A binder that covers a mixed protein surface must solve two problems at once: fitting against nonpolar side chains, and compensating charged groups for the water they lose. This site on a DUF402 domain-containing protein from the Terrabacteria group poses both, with aromatic and aliphatic strand residues lying near aspartates. All structures and outcomes here are computed, so statements about binding describe predicted interface quality, untested by experiment.

Target sequence: MNDLHVTIPLGGYTIAYYWLDRPYNLYFWRDQAGNYLASYFNIVKNTKFEDNMVIFEDLIIDVLALPNGEYFILDEDELPEPFETFEKGYAKGALETLLSSMDDVLTQTIAESESIYNHKRFIPLLEKG

Starting nanobody: EVQLVESGGGLVQAGDSLRLSCTASGRTRSIRAMAWFRQAPGKEREFVSVITTLIGIPDYADSVRGRFSISADSAKNTVYLQMNSLKPEDTAVYYCAVAKKIHPDWGGYDQSKLHWGQGTQVTVSS

A model of the two together, with the target as the first chain:
Amino acid sequence: MNDLHVTIPLGGYTIAYYWLDRPYNLYFWRDQAGNYLASYFNIVKNTKFEDNMVIFEDLIIDVLALPNGEYFILDEDELPEPFETFEKGYAKGALETLLSSMDDVLTQTIAESESIYNHKRFIPLLEKG
Amino acid sequence: EVQLVESGGGLVQAGDSLRLSCTASGRTRSIRAMAWFRQAPGKEREFVSVITTLIGIPDYADSVRGRFSISADSAKNTVYLQMNSLKPEDTAVYYCAVAKKIHPDWGGYDQSKLHWGQGTQVTVSS
């Protein structure tokens, strides 16, 4: 797991997706030619937009997803208590929500992000529902 | 605990190149990003470059983009900063840093959440 190695060519860019009503956010990477490289989900709660900033509580668990369909659940060993009880079960429920919908989220994100040609290194997108 | 050792600093002339390295040891499996910051005399520490350790995604401050290149050797837990076309304005102490979380915008990142090396001096004479 920790031996994963993915190299991003110079000129790649990141699109950050934040949802006010989902227990995760997403950092989505493409190379300079627009090819999909990787997706990094953070498990979060209480995402809100205040004073021109996206604010959320990070719940430690992350998921790395690769173009070949493989994914890896990260930082479970960093939890301060058993996963089942962490955040009164909310964090585990959030992960299950992500995993059950991840293929659909990624398919939609891949399709939507193909039309983004502004080539900015960081593109924050705030989504509702 | 993570220990960071920087090397490669020195005195060079404007237009020269220099290569910095930073090697992490200890509890390295939780590292998600390795970065370079710099601090010139009388100025605040500023972001220079970062690379994610799992997927190798680089990013750069605008002031160095196109001149500096970051790379990693994950087998050695080492990050390199190749600095080309150096200018006197690049004179600073360069600090290696590590983070446990990936962040999409390192220029505004809360520096108190990073683990820091001791720094290496780069001096570029005109």

Residues are numbered sequentially along each chain, without an antibody scheme. In the starting model, the binder's CDR2 loop meets target Val6, Ile8, Trp29, Leu64 and Leu74, while CDR1 and CDR3 form salt bridges with the aspartates. CDR3 also lies against aromatic rings. This design is the first lead, and each candidate is made from the current lead and compared with it.

## Candidate 1: I102F

The CDR3 replacement I102F is predicted to weaken binding. Binder Ile102 rests against target Tyr27, Trp29 and Tyr40, whereas the phenylalanine variant cannot be placed reliably. An aromatic neighborhood does not necessarily welcome another ring, which may be too large or rigid for this space.

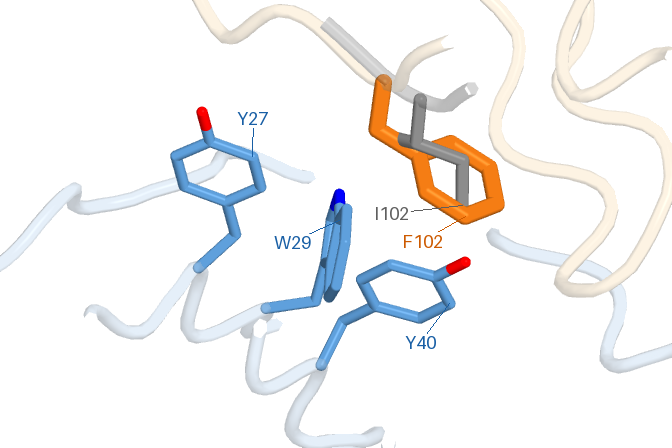
I102F is shown with target Tyr27, Trp29 and Tyr40, with the old side chain gray, the new one orange and target residues blue. Only one of the repeated predictions is pictured each time, with dashes for its possible hydrogen bonds; some don't hold up in repeat predictions, and the text doesn't count them.

## Candidate 2: R29S, I55V, Y109V

Together, R29S in CDR1, I55V in CDR2 and Y109V in CDR3 give a better predicted binder. Binder Ser29 gives up the arginine's contact with target Asn2, and position 109 has no stable partner before or after. The smaller Val55 keeps target Leu64 but exchanges Val6 and Trp29 for Ala38.

The pose shifts, bringing binder Ile57 against target Leu37 and taking binder Pro104 off target Phe122. Binder Arg65 also leaves target Arg121, which may relieve repulsion between positive charges. No single replacement can be credited, and all three pass into the current lead.

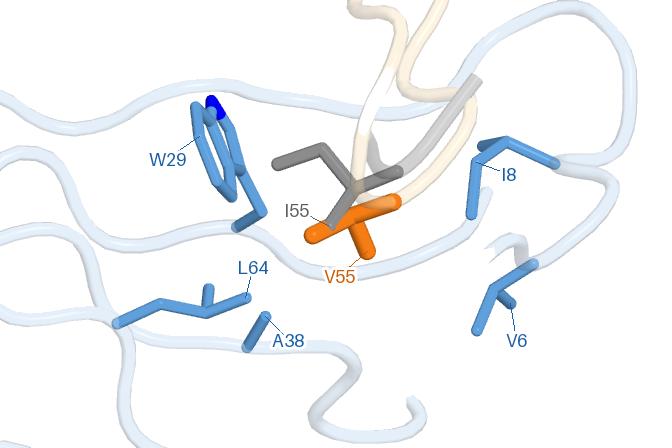
I55V is shown with target Val6, Ile8, Trp29, Ala38 and Leu64.

## Candidate 3: I102Y

With I102Y, the design scores below the current lead. The tyrosine still meets target Tyr27 and Trp29 but loses Tyr40, and binder Leu54 parts from target Leu74. As with phenylalanine, a ring seems to fit less well than the branched isoleucine, which stays.

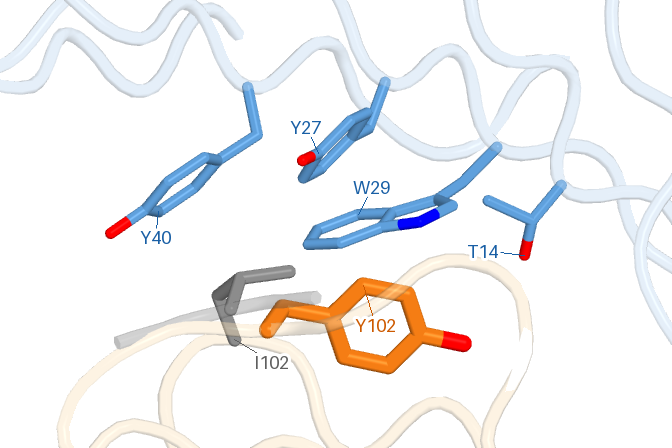
I102Y is shown with target Thr14, Tyr27, Trp29 and Tyr40.

## Candidate 4: P104L

P104L in CDR3 makes a far poorer predicted binder. Binder Pro104 sits against target Ala16 and Tyr27, and with leucine no dependable arrangement emerges. Proline is compact and restricts the backbone, so the replacement may disturb both local fit and loop shape.

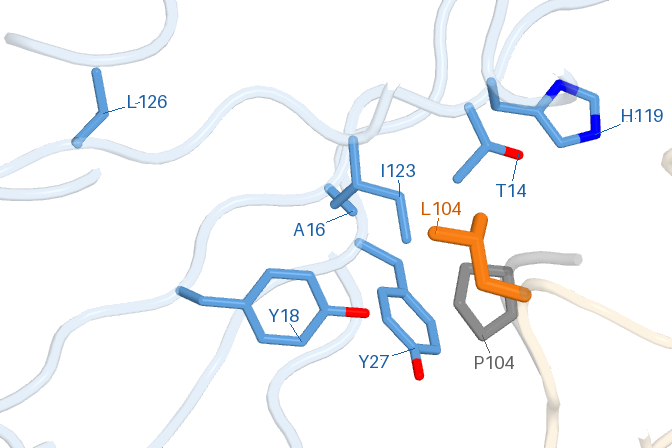
P104L is shown with target residues including Ala16, Tyr18 and Tyr27.

## Candidate 5: R32N

R32N in CDR1 is expected to weaken binding. Binder Arg32 forms a salt bridge with target Asp75, while the variant's placement is uncertain. Asparagine is polar but shorter and neutral, and probably cannot stand in for that charge pair.

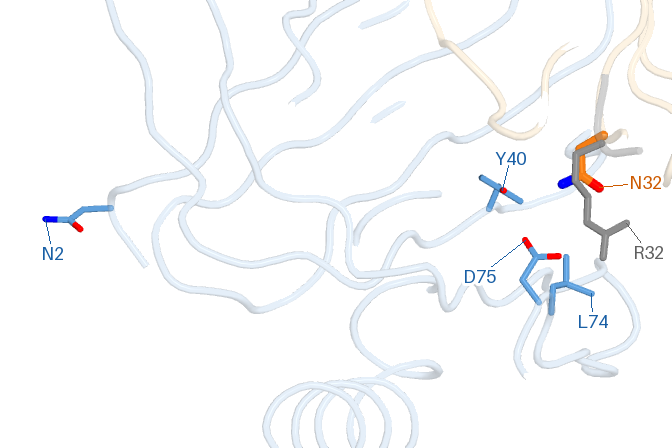
R32N is shown with target Asn2, Tyr40, Leu74 and Asp75.

## Candidate 6: V55F

V55F scores far below the current lead. Binder Val55 nestles against target Ala38 and Leu64, but the phenylalanine variant yields no trustworthy complex. Both side chains are hydrophobic, which points to size or shape as the likely difficulty.

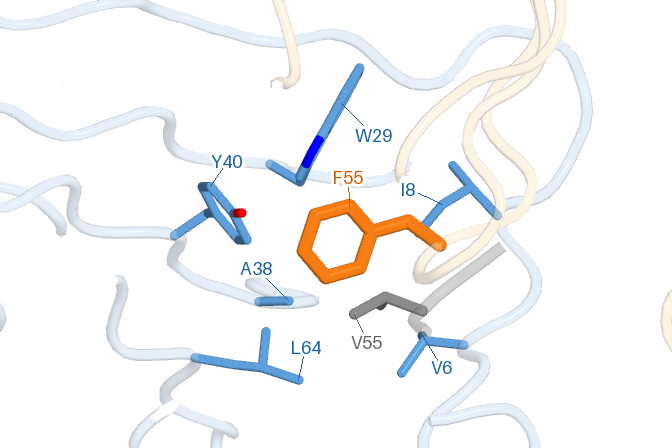
V55F is shown with target residues including Trp29, Ala38 and Leu64.

## Candidate 7: K101V

The CDR3 replacement K101V is predicted to weaken binding greatly. Binder Lys101 pairs with target Asp58 and Asp62, and without it the model finds no convincing orientation. Valine has neither the reach nor the positive charge that these carboxylates appear to need.

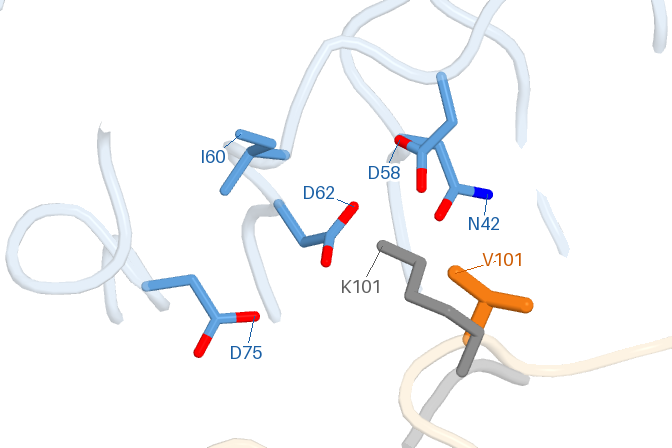
K101V is shown with target Asn42, Asp58, Ile60, Asp62 and Asp75.

## Candidate 8: L54I, P58G, P104G

Combining L54I and P58G in CDR2 with P104G in CDR3 produces a much poorer predicted binder. In the current lead, binder Leu54 touches target Leu64 and Leu74, binder Pro104 touches target Ala16 and Tyr27, and binder Pro58 has no consistent partner. The variant cannot be positioned with confidence. Glycines may loosen both loops and isoleucine moves a side-chain branch, but these effects cannot be separated.

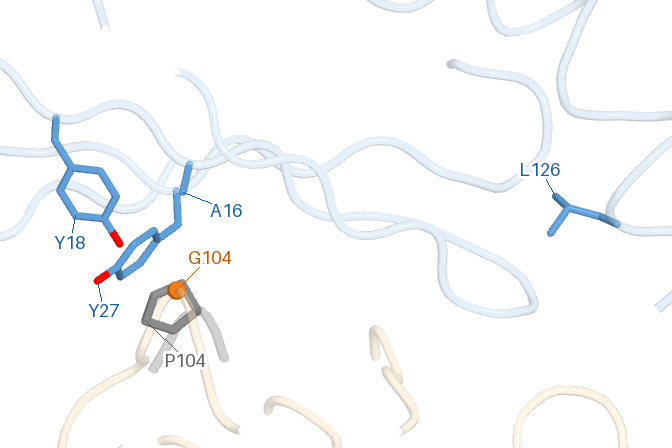
P104G is shown with target Ala16, Tyr18, Tyr27 and Leu126.

## Candidate 9: V55I

The reversion V55I leaves predicted binding about unchanged. Isoleucine keeps target Leu64 and trades Ala38 for Trp29. Either branched aliphatic residue seems acceptable, suggesting that valine alone does not account for the gain in candidate 2. The current lead retains Val55.

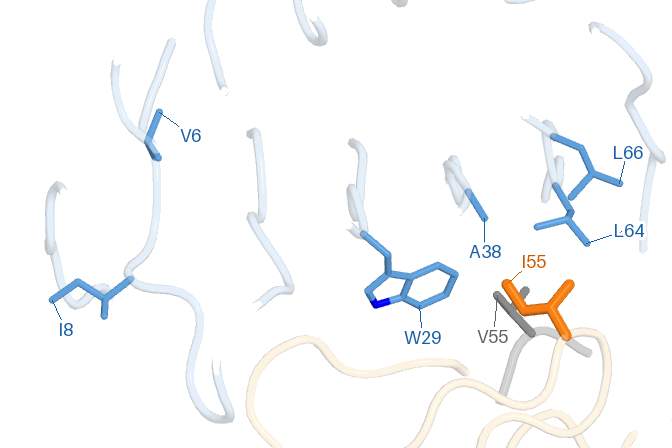
V55I is shown with target residues including Trp29, Ala38 and Leu64.

## Candidate 10: D105N

D105N in CDR3 is predicted to strengthen binding and is carried forward. Binder Asp105 has no persistent contact in the current lead, and asparagine only grazes target Pro9 and Leu125. Such faint contacts explain little, although a neutral amide may be easier than a carboxylate to place beside nonpolar groups.

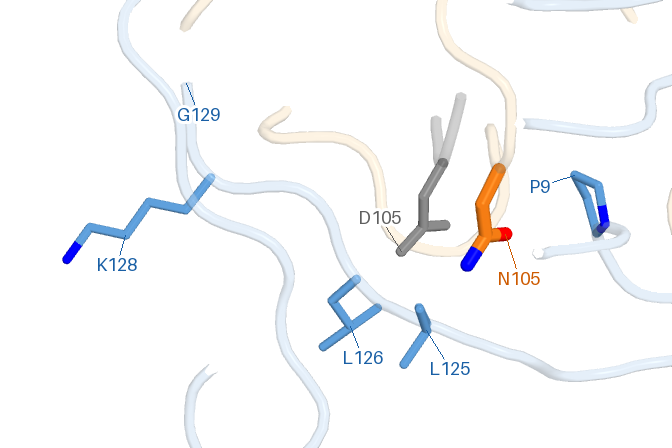
D105N is shown with target Pro9, Leu125, Leu126, Lys128 and Gly129.

## Candidate 11: D59Y

D59Y in CDR2 scores far below the current lead. Binder Asp59 lightly brushes target Gly11, Gly12 and Tyr13, whereas tyrosine forms a hydrogen bond to target Thr14. The contacts do not explain so large a loss, but they show that a new hydrogen bond is no guarantee of improvement.

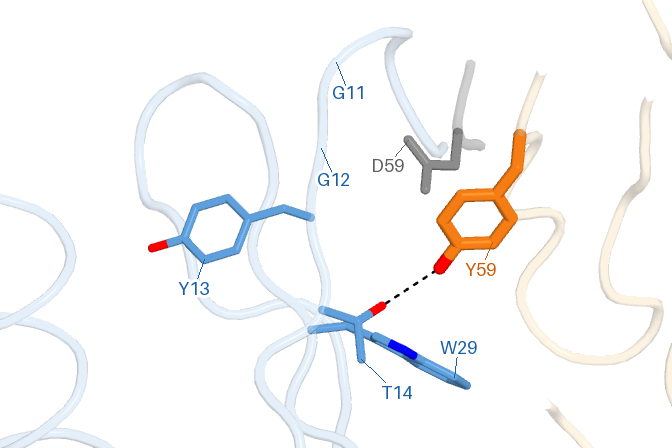
D59Y is shown with target Gly11, Gly12, Tyr13, Thr14 and Trp29.

## Candidate 12: D59F

D59F gives a far better predicted binder, which becomes the current lead. Where aspartate made only glancing contact, the ring lies against target Gly12, Tyr13 and Trp29. The pose shifts: binder Pro58 meets target Ile8 and makes a backbone-to-backbone hydrogen bond with Gly12, binder Tyr60 reaches target Leu10, and binder Val55 leaves target Ala38.

Phenylalanine differs from tyrosine only by lacking the hydroxyl. A reasonable inference is that this spot suits a nonpolar ring, while the hydroxyl either does not fit or draws the ring toward a polar partner.

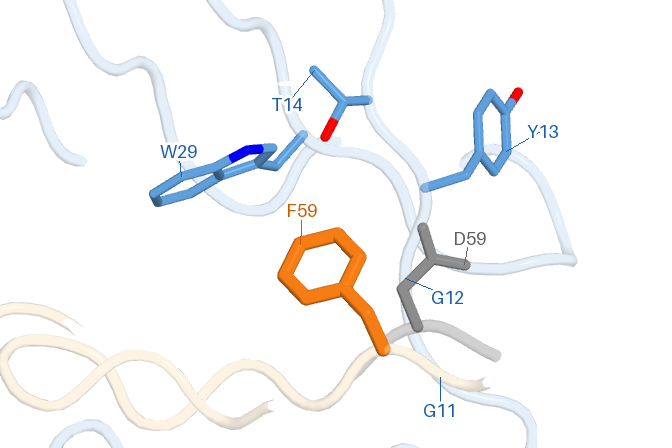
D59F is shown with target Gly11, Gly12, Tyr13, Thr14 and Trp29.

## Candidate 13: K101R

K101R scores about level with the current lead. Arginine preserves the lysine's salt bridges to target Asp58 and Asp62 and its hydrogen bond to the Ile60 backbone, adding a bridge to Asp75 and packing against Ile60. A long, positive side chain appears sufficient, with no evident benefit from the extra contacts. Lys101 stays.

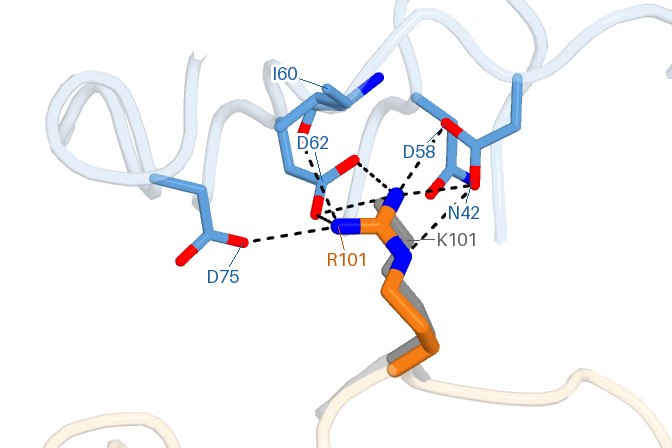
K101R is shown with target Asn42, Asp58, Ile60, Asp62 and Asp75.

## Candidate 14: G56A

G56A in CDR2 makes no appreciable difference to predicted binding. Neither residue holds a lasting contact with the target, so the added methyl group seems tolerated but idle. The current lead keeps glycine.

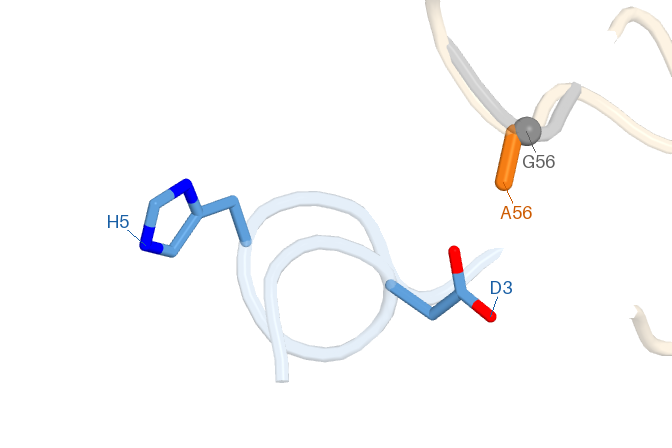
G56A is shown with target Asp3 and His5.

## Candidate 15: R32L, L54A, I102V

R32L, L54A and I102V together are predicted to weaken binding sharply. Leucine cannot form binder Arg32's salt bridge to target Asp75. Alanine shortens the side chain that touched target Met1, Leu64 and Leu74, and valine trims the one facing Tyr27, Trp29 and Tyr40. No reliable complex results. Loss of the charge is a plausible contributor, given R32N, but each replacement's share is unknown.

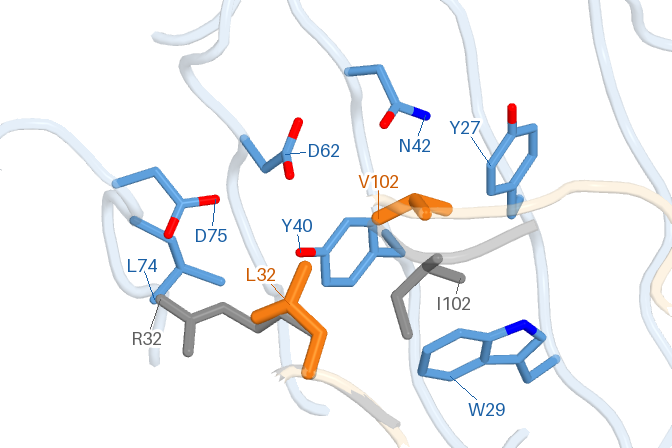
I102V and R32L, laid onto the earlier design's pose, are shown with target residues including Tyr27, Trp29, Tyr40 and Asp75.

## Candidate 16: V55I, F59D, I102F

The combination of V55I, F59D and I102F is a far poorer predicted binder. All three binder positions touch target Trp29 in the current lead, and the variant has no well-defined placement. Earlier single replacements cast suspicion on removing the ring at 59 and adding one at 102, more than on V55I, though none is isolated here.

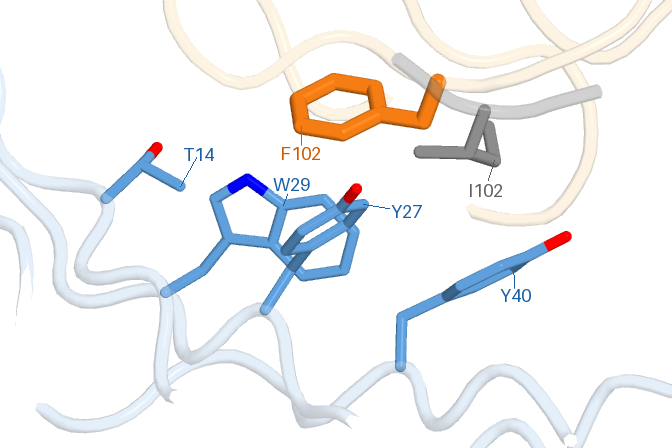
I102F is shown with target Thr14, Tyr27, Trp29 and Tyr40.

## Candidate 17: G56F, I57Y, F59M

With G56F, I57Y and F59M in CDR2, the design scores far below the current lead. Binder position 56 still lacks a stable partner. Binder Tyr57 keeps target Trp29, leaves Leu37, and lies against Gly12 and Tyr13, hydrogen bonding to the latter's backbone. Binder Met59 only skims target Thr14, and in the shifted pose binder Val55 regains target Ala38. Tyr57 thus takes over Phe59's partners, apparently without equal benefit, although the cause cannot be assigned to one replacement.

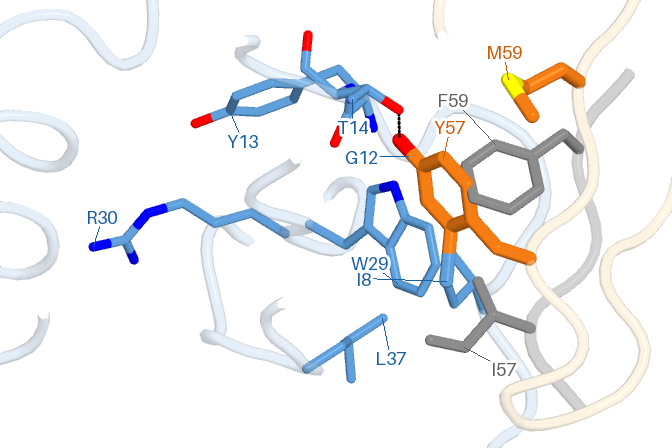
I57Y and F59M are shown with target residues including Gly12, Tyr13, Thr14, Trp29 and Leu37.

## The resulting design

Candidate 12 is the best overall and is a far better predicted binder than the starting nanobody, with a confidently modelled interface. It carries R29S, I55V, D59F, D105N and Y109V.

Final sequence: EVQLVESGGGLVQAGDSLRLSCTASGRTSSIRAMAWFRQAPGKEREFVSVITTLVGIPFYADSVRGRFSISADSAKNTVYLQMNSLKPEDTAVYYCAVAKKIHPNWGGVDQSKLHWGQGTQVTVSS

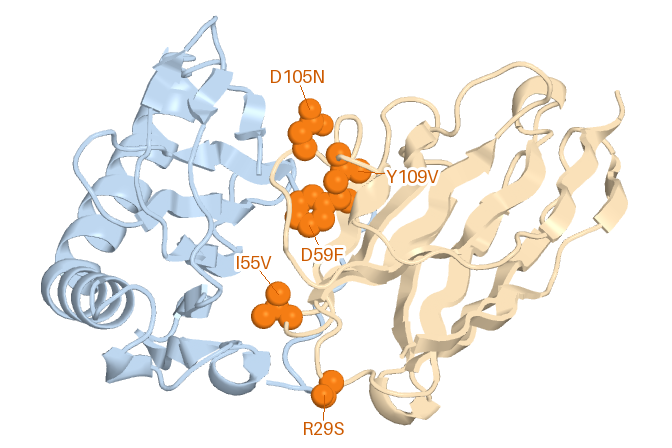
The final complex is shown with the target pale blue, the binder pale orange and side chains that differ from the start as orange spheres.

The predictions favor closely fitted, largely nonpolar contact around target Trp29, supplied by binder Thr52, Val55, Ile57, Phe59 and Ile102. Phenylalanine is preferred at 59, valine or isoleucine at 55, and isoleucine at 102. Around this center, binder Leu54 covers target Met1, Leu64 and Leu74, and binder Pro104 rests on target Tyr27. Binder Pro58 and the framework residues Tyr60 and Arg65 hold the target loop from Ile8 to Gly12.

At the acidic patch, the predictions favor long, positive side chains: arginine at binder position 32 for target Asp75, and lysine or arginine at 101 for target Asp58 and Asp62. At the margin, asparagine is preferred to aspartate at binder position 105. The binder changes to avoid are rings at 55 or 102, tyrosine or aspartate at 59, loss of charge at 32 or 101, and replacement of Pro104.